# Side-chain substitutions in a minibinder against a Streptomyces flavin reductase-like protein

The target is a flavin reductase-like domain-containing protein from Streptomyces, and the sequence used here may represent a single domain of it. Its binding site consists of largely nonpolar strands bordered by loops that present several polar groups.

The target sequence is: MGELPAGVTVLTTMSPDGPMGMTTSAVTSLSMNPPMILACLTSTSTTLAGILSHGTFAINILTDAMTDTSDRFAHGPVLERFTAVPHRLVDGLPLLEDTAGAAICQVAATHPGGDHTILTATVTRTLHGEGSPLLRHRAAYRSIR

The starting design is a 68-residue minibinder: SSEEEYRAKLIEAAIRQGKVYIKFYKENGGDEFDRETAEEFLRVALYLAKDNPEVRKYIEELLSQLRN

Predicted structure:
Amino acid sequence: MGELPAGVTVLTTMSPDGPMGMTTSAVTSLSMNPPMILACLTSTSTTLAGILSHGTFAINILTDAMTDTSDRFAHGPVLERFTAVPHRLVDGLPLLEDTAGAAICQVAATHPGGDHTILTATVTRTLHGEGSPLLRHRAAYRSIR
Amino acid sequence: SSEEEYRAKLIEAAIRQGKVYIKFYKENGGDEFDRETAEEFLRVALYLAKDNPEVRKYIEELLSQLRN
Repeated sequence: MGELPAGVTVLTTMSPDGPMGMTTSAVTSLSMNPPMILACLTSTSTTLAGILSHGTFAINILTDAMTDTSDRFAHGPVLERFTAVPHRLVDGLPLLEDTAGAAICQVAATHPGGDHTILTATVTRTLHGEGSPLLRHRAAYRSIR
Repeated sequence: SSEEEYRAKLIEAAIRQGKVYIKFYKENGGDEFDRETAEEFLRVALYLAKDNPEVRKYIEELLSQLRN
């Protein structure tokens, strides 16, 4: 079952110290009814801690024009990642502008997975975007044409 | 039971996505990002399947495809 492309996403949430986010491709569909996702995140992730504290988060599907955004959310200091990155609030969550799409999720559960945490969530809202999704393979990013 | 059915769904989803990244790893000449992403899903699946030796053996075989 490889029908979902290996798209590059940024998970975003809100904290009392401001918006938080992290780049990941370790997100996949868990269920269609109800709609649910599964994510595998490093247990020490500051953004994961923010997601669990806030209770909701967004999945932002990046376009092939957003490789700089992908790198910024993979490596930069967590509270500085949104500096000069266009975003808007939807349902109290920071959603990145100009993405290929987004999903708003409610945390359902966490499960231990060693040094990673399995995060499961229900999808409560989807937002459509335009552009080709950013794929991550080889040493450089690649788009679905 | 419904708890066991739910755990099986988690295992299946993790294995499925791990296999997608194994395919990418092989197609992209051993790309480290593909290897790491595949391992993230498969190690989680392995942990969830701690009580099922046949599933664990299958997951270990998949993991071996990521080692050079």

On the target, the strands contribute Thr28, Leu30, Leu38, Cys40, His111, His116 and Ile118, while the loops contribute Ala6, Ser25 and Arg136. The binder meets this surface with Leu10, Gln17 and Phe24 from helix 1, Asp31 from a loop, and Phe33, Glu40, Phe41, Val44, Tyr47 and Leu48 from helix 2.

All structures and binding outcomes here are a model's predictions, and none is measured experimentally. Each design is made from the running best, initially the starting design, and compared with it.

## 1. V20N

The substitution V20N leaves computed binding about the same. Neither valine nor asparagine makes steady contact with the target from this helix 1 position, which may explain the tolerance. The starting design remains the running best.

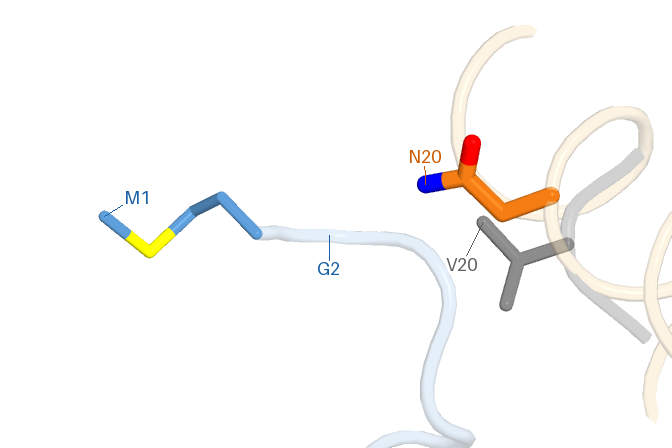
V20N is shown with the old side chain in gray, the new one in orange, and target Met1 and Gly2 in blue. The close-ups each come from a single predicted structure, whose polar contacts are dashed; the text counts only contacts that most of the models share.

## 2. F33H

With F33H, computed binding goes up. Phe33, in binder helix 2, rests against target Ser25 and Arg136, whereas histidine hydrogen-bonds to both and still lies against the arginine. A ring with polar nitrogens probably suits these loop residues better than a hydrocarbon ring. Binder Tyr6 also gains contact with target His111, and F33H is carried forward.

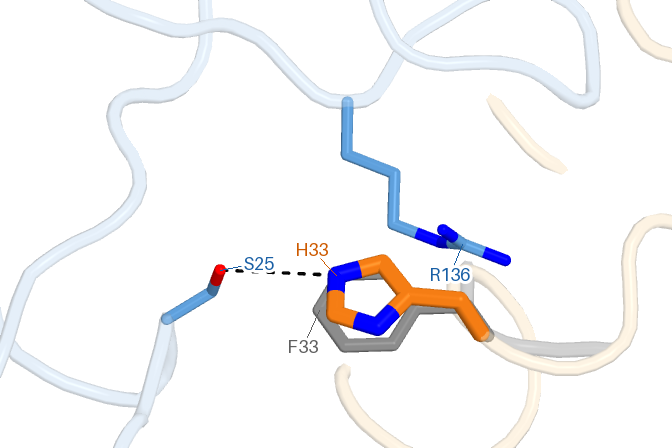
F33H is shown with target Ser25 and Arg136.

## 3. K9S

The predicted effect of K9S is neutral. Lys9, in binder helix 1, only grazes target Leu30 and Ser31, and serine keeps a marginal contact with Leu30. The long, charged side chain seems to contribute little, and the running best is unchanged.

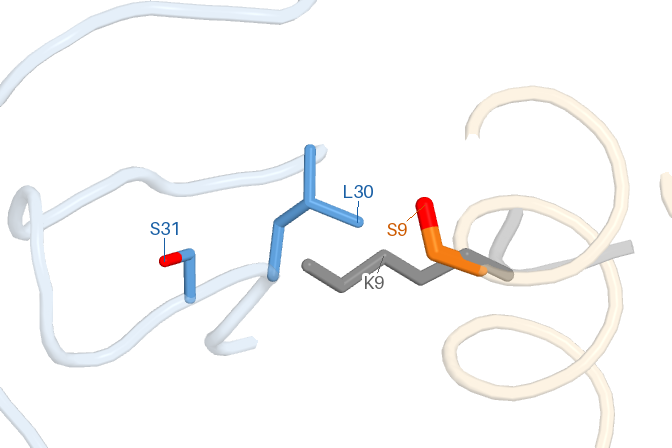
K9S is shown with target Leu30 and Ser31.

## 4. Y47K

Y47K is expected to give a weaker binder. From helix 2, the tyrosine covers target Pro112 and Gly113, but lysine retains only the glycine contact. Aromatic rings often stack well on proline, and a flexible, charged chain is probably a poor substitute. Binder Thr37 and Phe41 also lose contact with target Ser25 and Val27, respectively. The tyrosine stays.

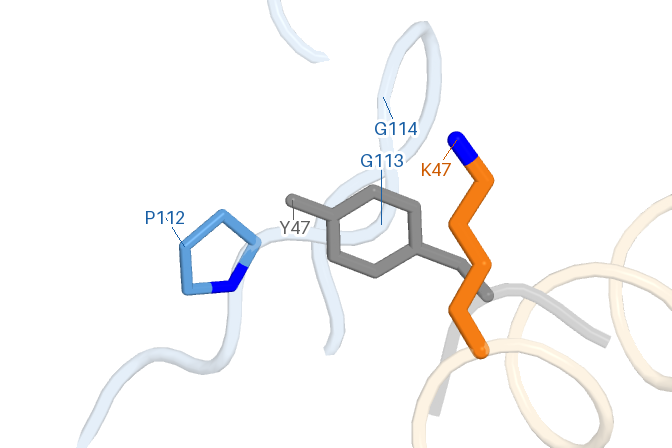
Y47K is shown with target Pro112, Gly113 and Gly114.

## 5. K9F and V44L

When K9F and V44L are combined, computed binding goes down sharply. In the running best, binder Lys9 is peripheral, while Val44 in helix 2 sits against target Cys40, Gly113 and Ile118. The new design cannot be placed reliably on the target, so its contacts are unknown. Leucine may crowd a space that fits valine, but the effects cannot be separated, and both substitutions are discarded.

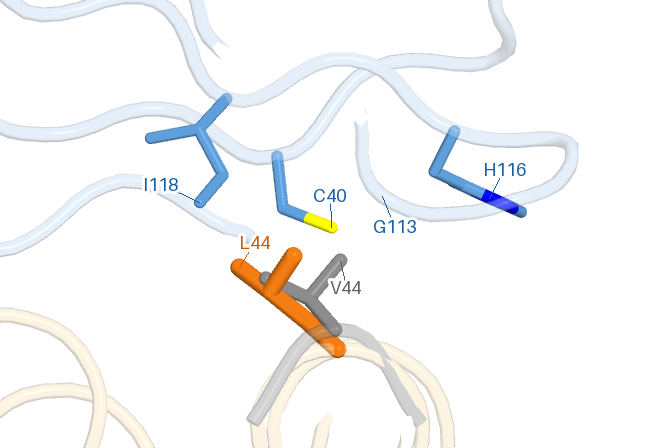
V44L is shown with target Cys40, Gly113, His116 and Ile118.

## 6. Q17L and V44E

For Q17L with V44E, the predicted effect is strongly negative. No dependable bound arrangement emerges. Leucine cannot reproduce the hydrogen bond from binder Gln17 to target Thr28, and glutamate would bring a charge to the nonpolar patch at target Cys40 and Ile118. Either could be responsible, and neither is kept.

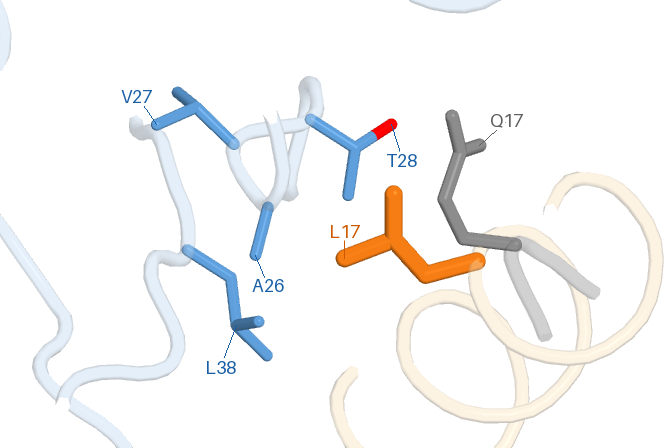
Q17L is shown with target Ala26, Val27, Thr28 and Leu38.

## 7. A13L

Computed binding goes down with A13L. Ala13, in binder helix 1, lightly touches target Thr28, Ser29, Leu30 and Leu38. Leucine settles against target Leu30, but binder Leu10 loses that same partner, and binder Tyr6 and Arg16 lose hydrogen bonds to target Thr120 and the Ser29 backbone, respectively. The added bulk appears to disturb its neighbours, and alanine is retained.

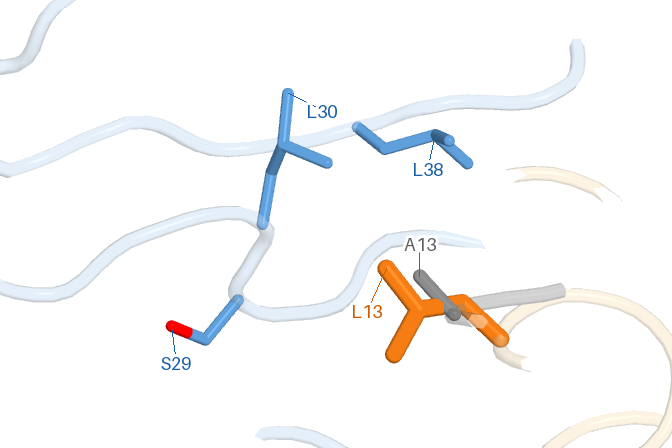
A13L is shown with target Ser29, Leu30 and Leu38.

## 8. F24V

F24V makes no appreciable difference to computed binding. The phenylalanine in binder helix 1 leans on target Ala6, while valine only brushes Ala6 and Arg136. New polar contacts may offset the lost packing, including salt bridges from binder Asp31 and Asp34 to target Arg136. The running best keeps Phe24.

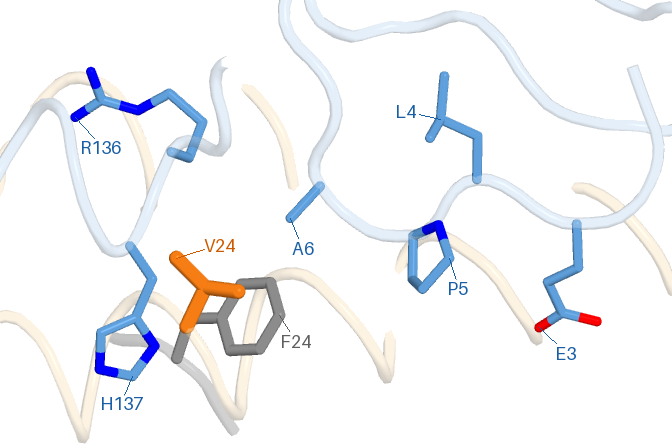
F24V is shown with target residues including Pro5, Ala6, Arg136 and His137.

## 9. F24W and F41R

The design carrying F24W and F41R is expected to be a far weaker binder. Its position on the target is too uncertain to assign contacts. In the running best, binder Phe24 meets target Ala6, and binder Phe41 spans target Ala26, Val27, Thr28, Leu38 and Cys40. Burying arginine in this central patch is plausibly costly, although the larger tryptophan may also contribute. The pair is dropped.

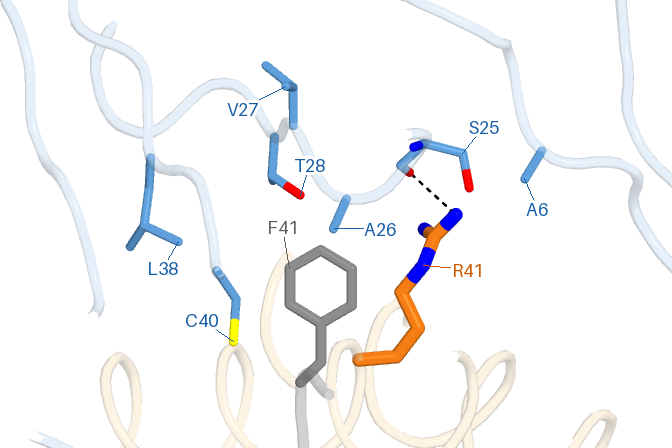
F41R is shown with target residues including Ala26, Val27, Thr28, Leu38 and Cys40.

## 10. D31M and E40S

Together, D31M and E40S have a negative predicted effect. Binder loop position 31 makes only glancing contacts with either side chain. In helix 2, serine preserves the hydrogen bond that Glu40 makes to target His116 but no longer packs against it, and binder Gln17 loses its hydrogen bond to target Thr28. These losses may outweigh a new salt bridge between binder Arg43 and target Asp115. Neither substitution is tested alone or carried forward.

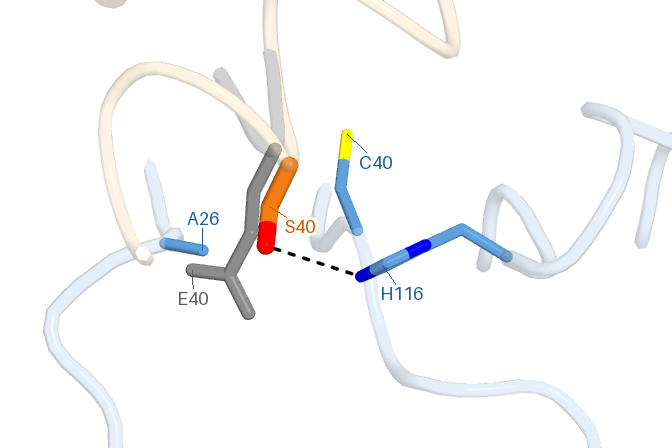
E40S is shown with target Ala26, Cys40 and His116.

## 11. A14L

A14L is expected to give a stronger binder. Alanine at this helix 1 position has no consistent target contact, whereas leucine reaches target Leu38, which binder Leu10 gives up. The larger side chain probably fills vacant space over the nonpolar strands, unlike the same substitution at binder position 13, which already lies close to the target. This design becomes the running best.

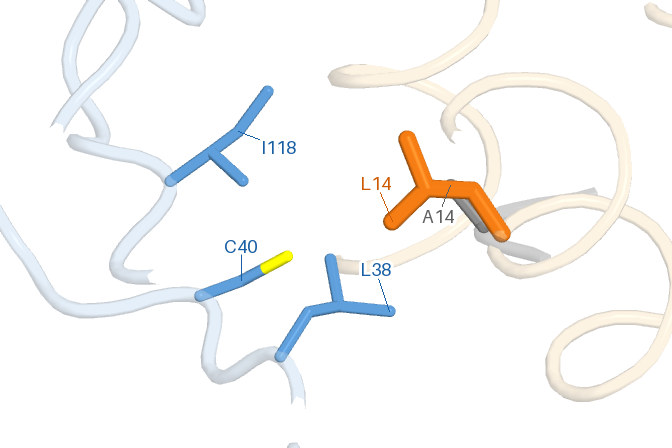
A14L is shown with target Leu38, Cys40 and Ile118.

## 12. Q17I and Y47N

With Q17I and Y47N, computed binding goes down steeply. Binder Ile17 still contacts target Thr28 but lacks glutamine's hydrogen bond. Binder Asn47 scarcely reaches target Pro112, where tyrosine covers Pro112, Gly113 and Gly114. Losing a polar anchor and an aromatic surface together could explain the decline, though their shares are unknown. The running best stands.

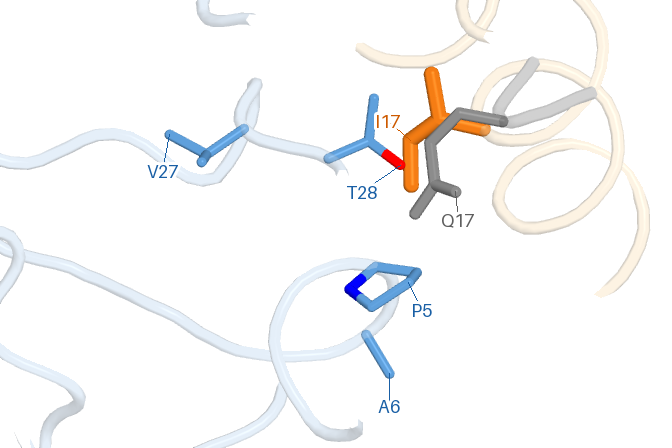
Q17I is shown with target Pro5, Ala6, Val27 and Thr28.

## 13. F24D

The predicted effect of F24D is negative. Aspartate gives up the packing against target Ala6 and only skims target His137, while binder Glu40 and Phe41 lose contact with target Ala26 and Thr28, respectively. Because valine is tolerated here in an earlier background, the cost probably reflects aspartate's charge or poor helix-forming tendency more than the missing ring. Phenylalanine remains.

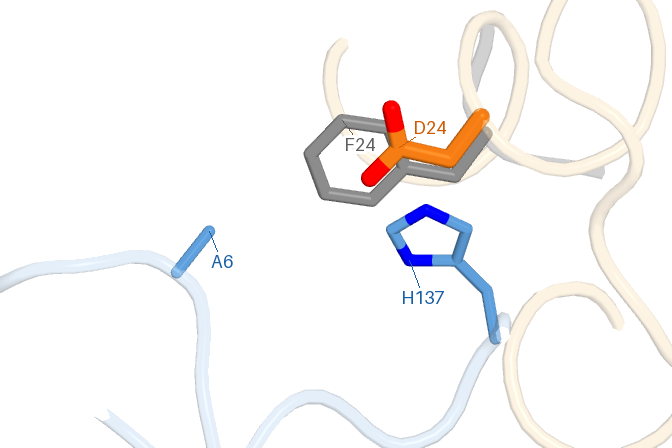
F24D is shown with target Ala6 and His137.

## 14. L48V

Computed binding goes up with L48V. Leu48, in binder helix 2, presses against target Ile118, while valine makes only faint contact with target Pro112 and Ile118. The contacts do not explain this gain. L48V joins F33H and A14L in the running best.

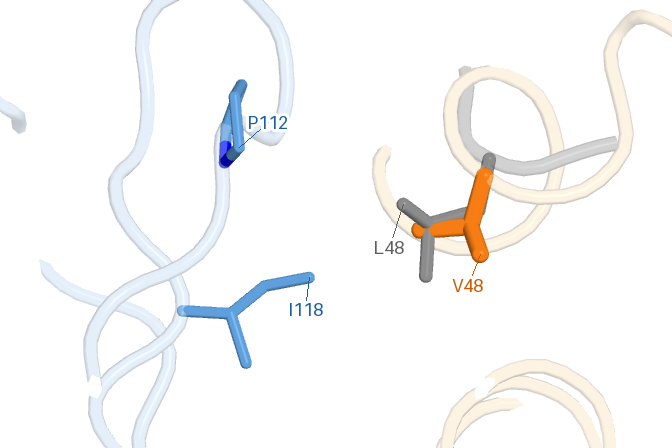
L48V is shown with target Pro112 and Ile118.

## 15. T37Y

T37Y is expected to produce a much weaker binder. Thr37, in binder helix 2, sits against target Ser25. Tyrosine instead contacts and hydrogen-bonds to target Arg136, while binder His33 loses both its packing on that arginine and its hydrogen bond to target Ser25. The large ring seems to displace the histidine one helical turn away, and the substitution is not kept.

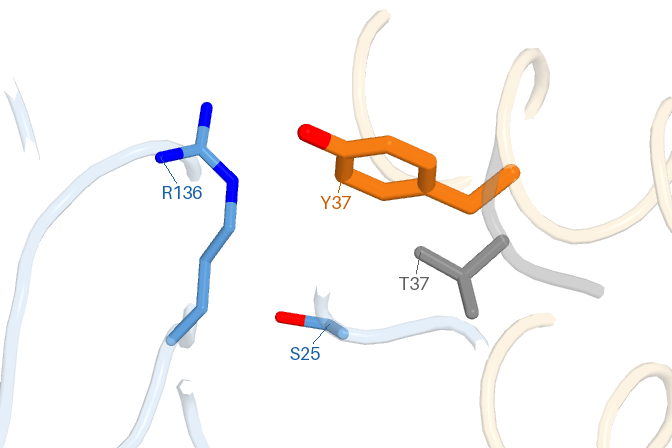
T37Y is shown with target Ser25 and Arg136.

## 16. Y6V and K9R

For Y6V with K9R, both in helix 1, the predicted effect is positive. Binder Tyr6 hydrogen-bonds to target His111 and Thr120, whereas valine merely grazes His111. Arginine, like lysine, hardly engages target Leu30 and Ser31. Elsewhere, binder Leu10 exchanges target Leu30 for Ile118, and binder His33 gains a hydrogen bond to the backbone of target His137. These shifts may explain a gain that the local contacts do not. Neither substitution can be credited alone, and both are kept.

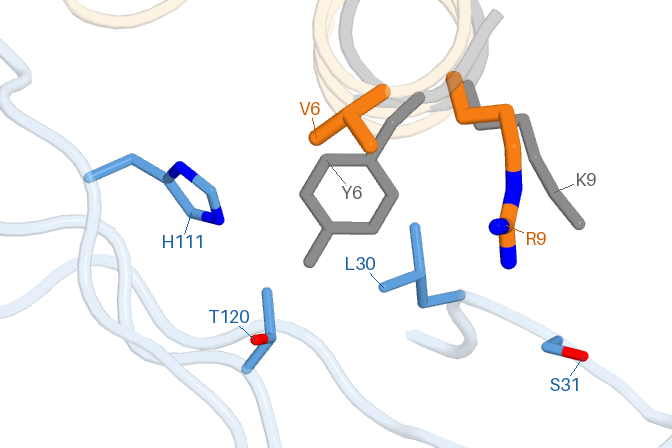
Y6V and K9R are shown with target Leu30, Ser31, His111 and Thr120.

## What the target asks of a binder

Design 16 is the best overall, carrying Y6V, K9R, A14L, F33H and L48V. Its interface is modelled with confidence, and it is expected to be a far stronger binder than the starting design.

Its sequence is: SSEEEVRARLIEALIRQGKVYIKFYKENGGDEHDRETAEEFLRVALYVAKDNPEVRKYIEELLSQLRN

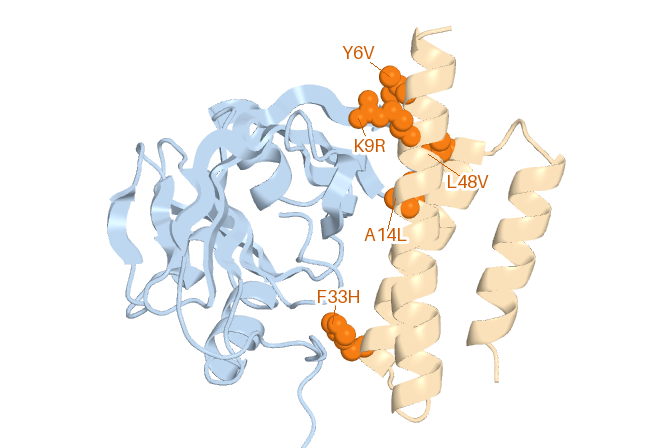
The final complex is shown with the target in pale blue, the binder in pale orange, and side chains that differ from the start as orange spheres.

The predictions favor a nonpolar centre, with binder Leu10, Leu14, Phe41 and Val44 covering the strands around target Leu38, Cys40 and Ile118. Designs that put a charge at binder position 41 or 44, or leucine at 44, fare very poorly, although each includes a second substitution. Size preferences are local: leucine is favored over alanine at binder position 14, but alanine at 13 and valine at 48 are both favored over leucine.

Around this centre, the predictions favor hydrogen-bonding side chains. The clearest case is binder His33 beside target Ser25 and Arg136. Support for binder Gln17 at target Thr28, and binder Glu40 at target His116, comes from paired substitutions. At the edges, the modelled binder does best with an aromatic ring at position 47 over target Pro112, a nonpolar residue rather than aspartate at 24, and a small residue rather than tyrosine at 37, which appears to leave His33 room to engage the target's loops.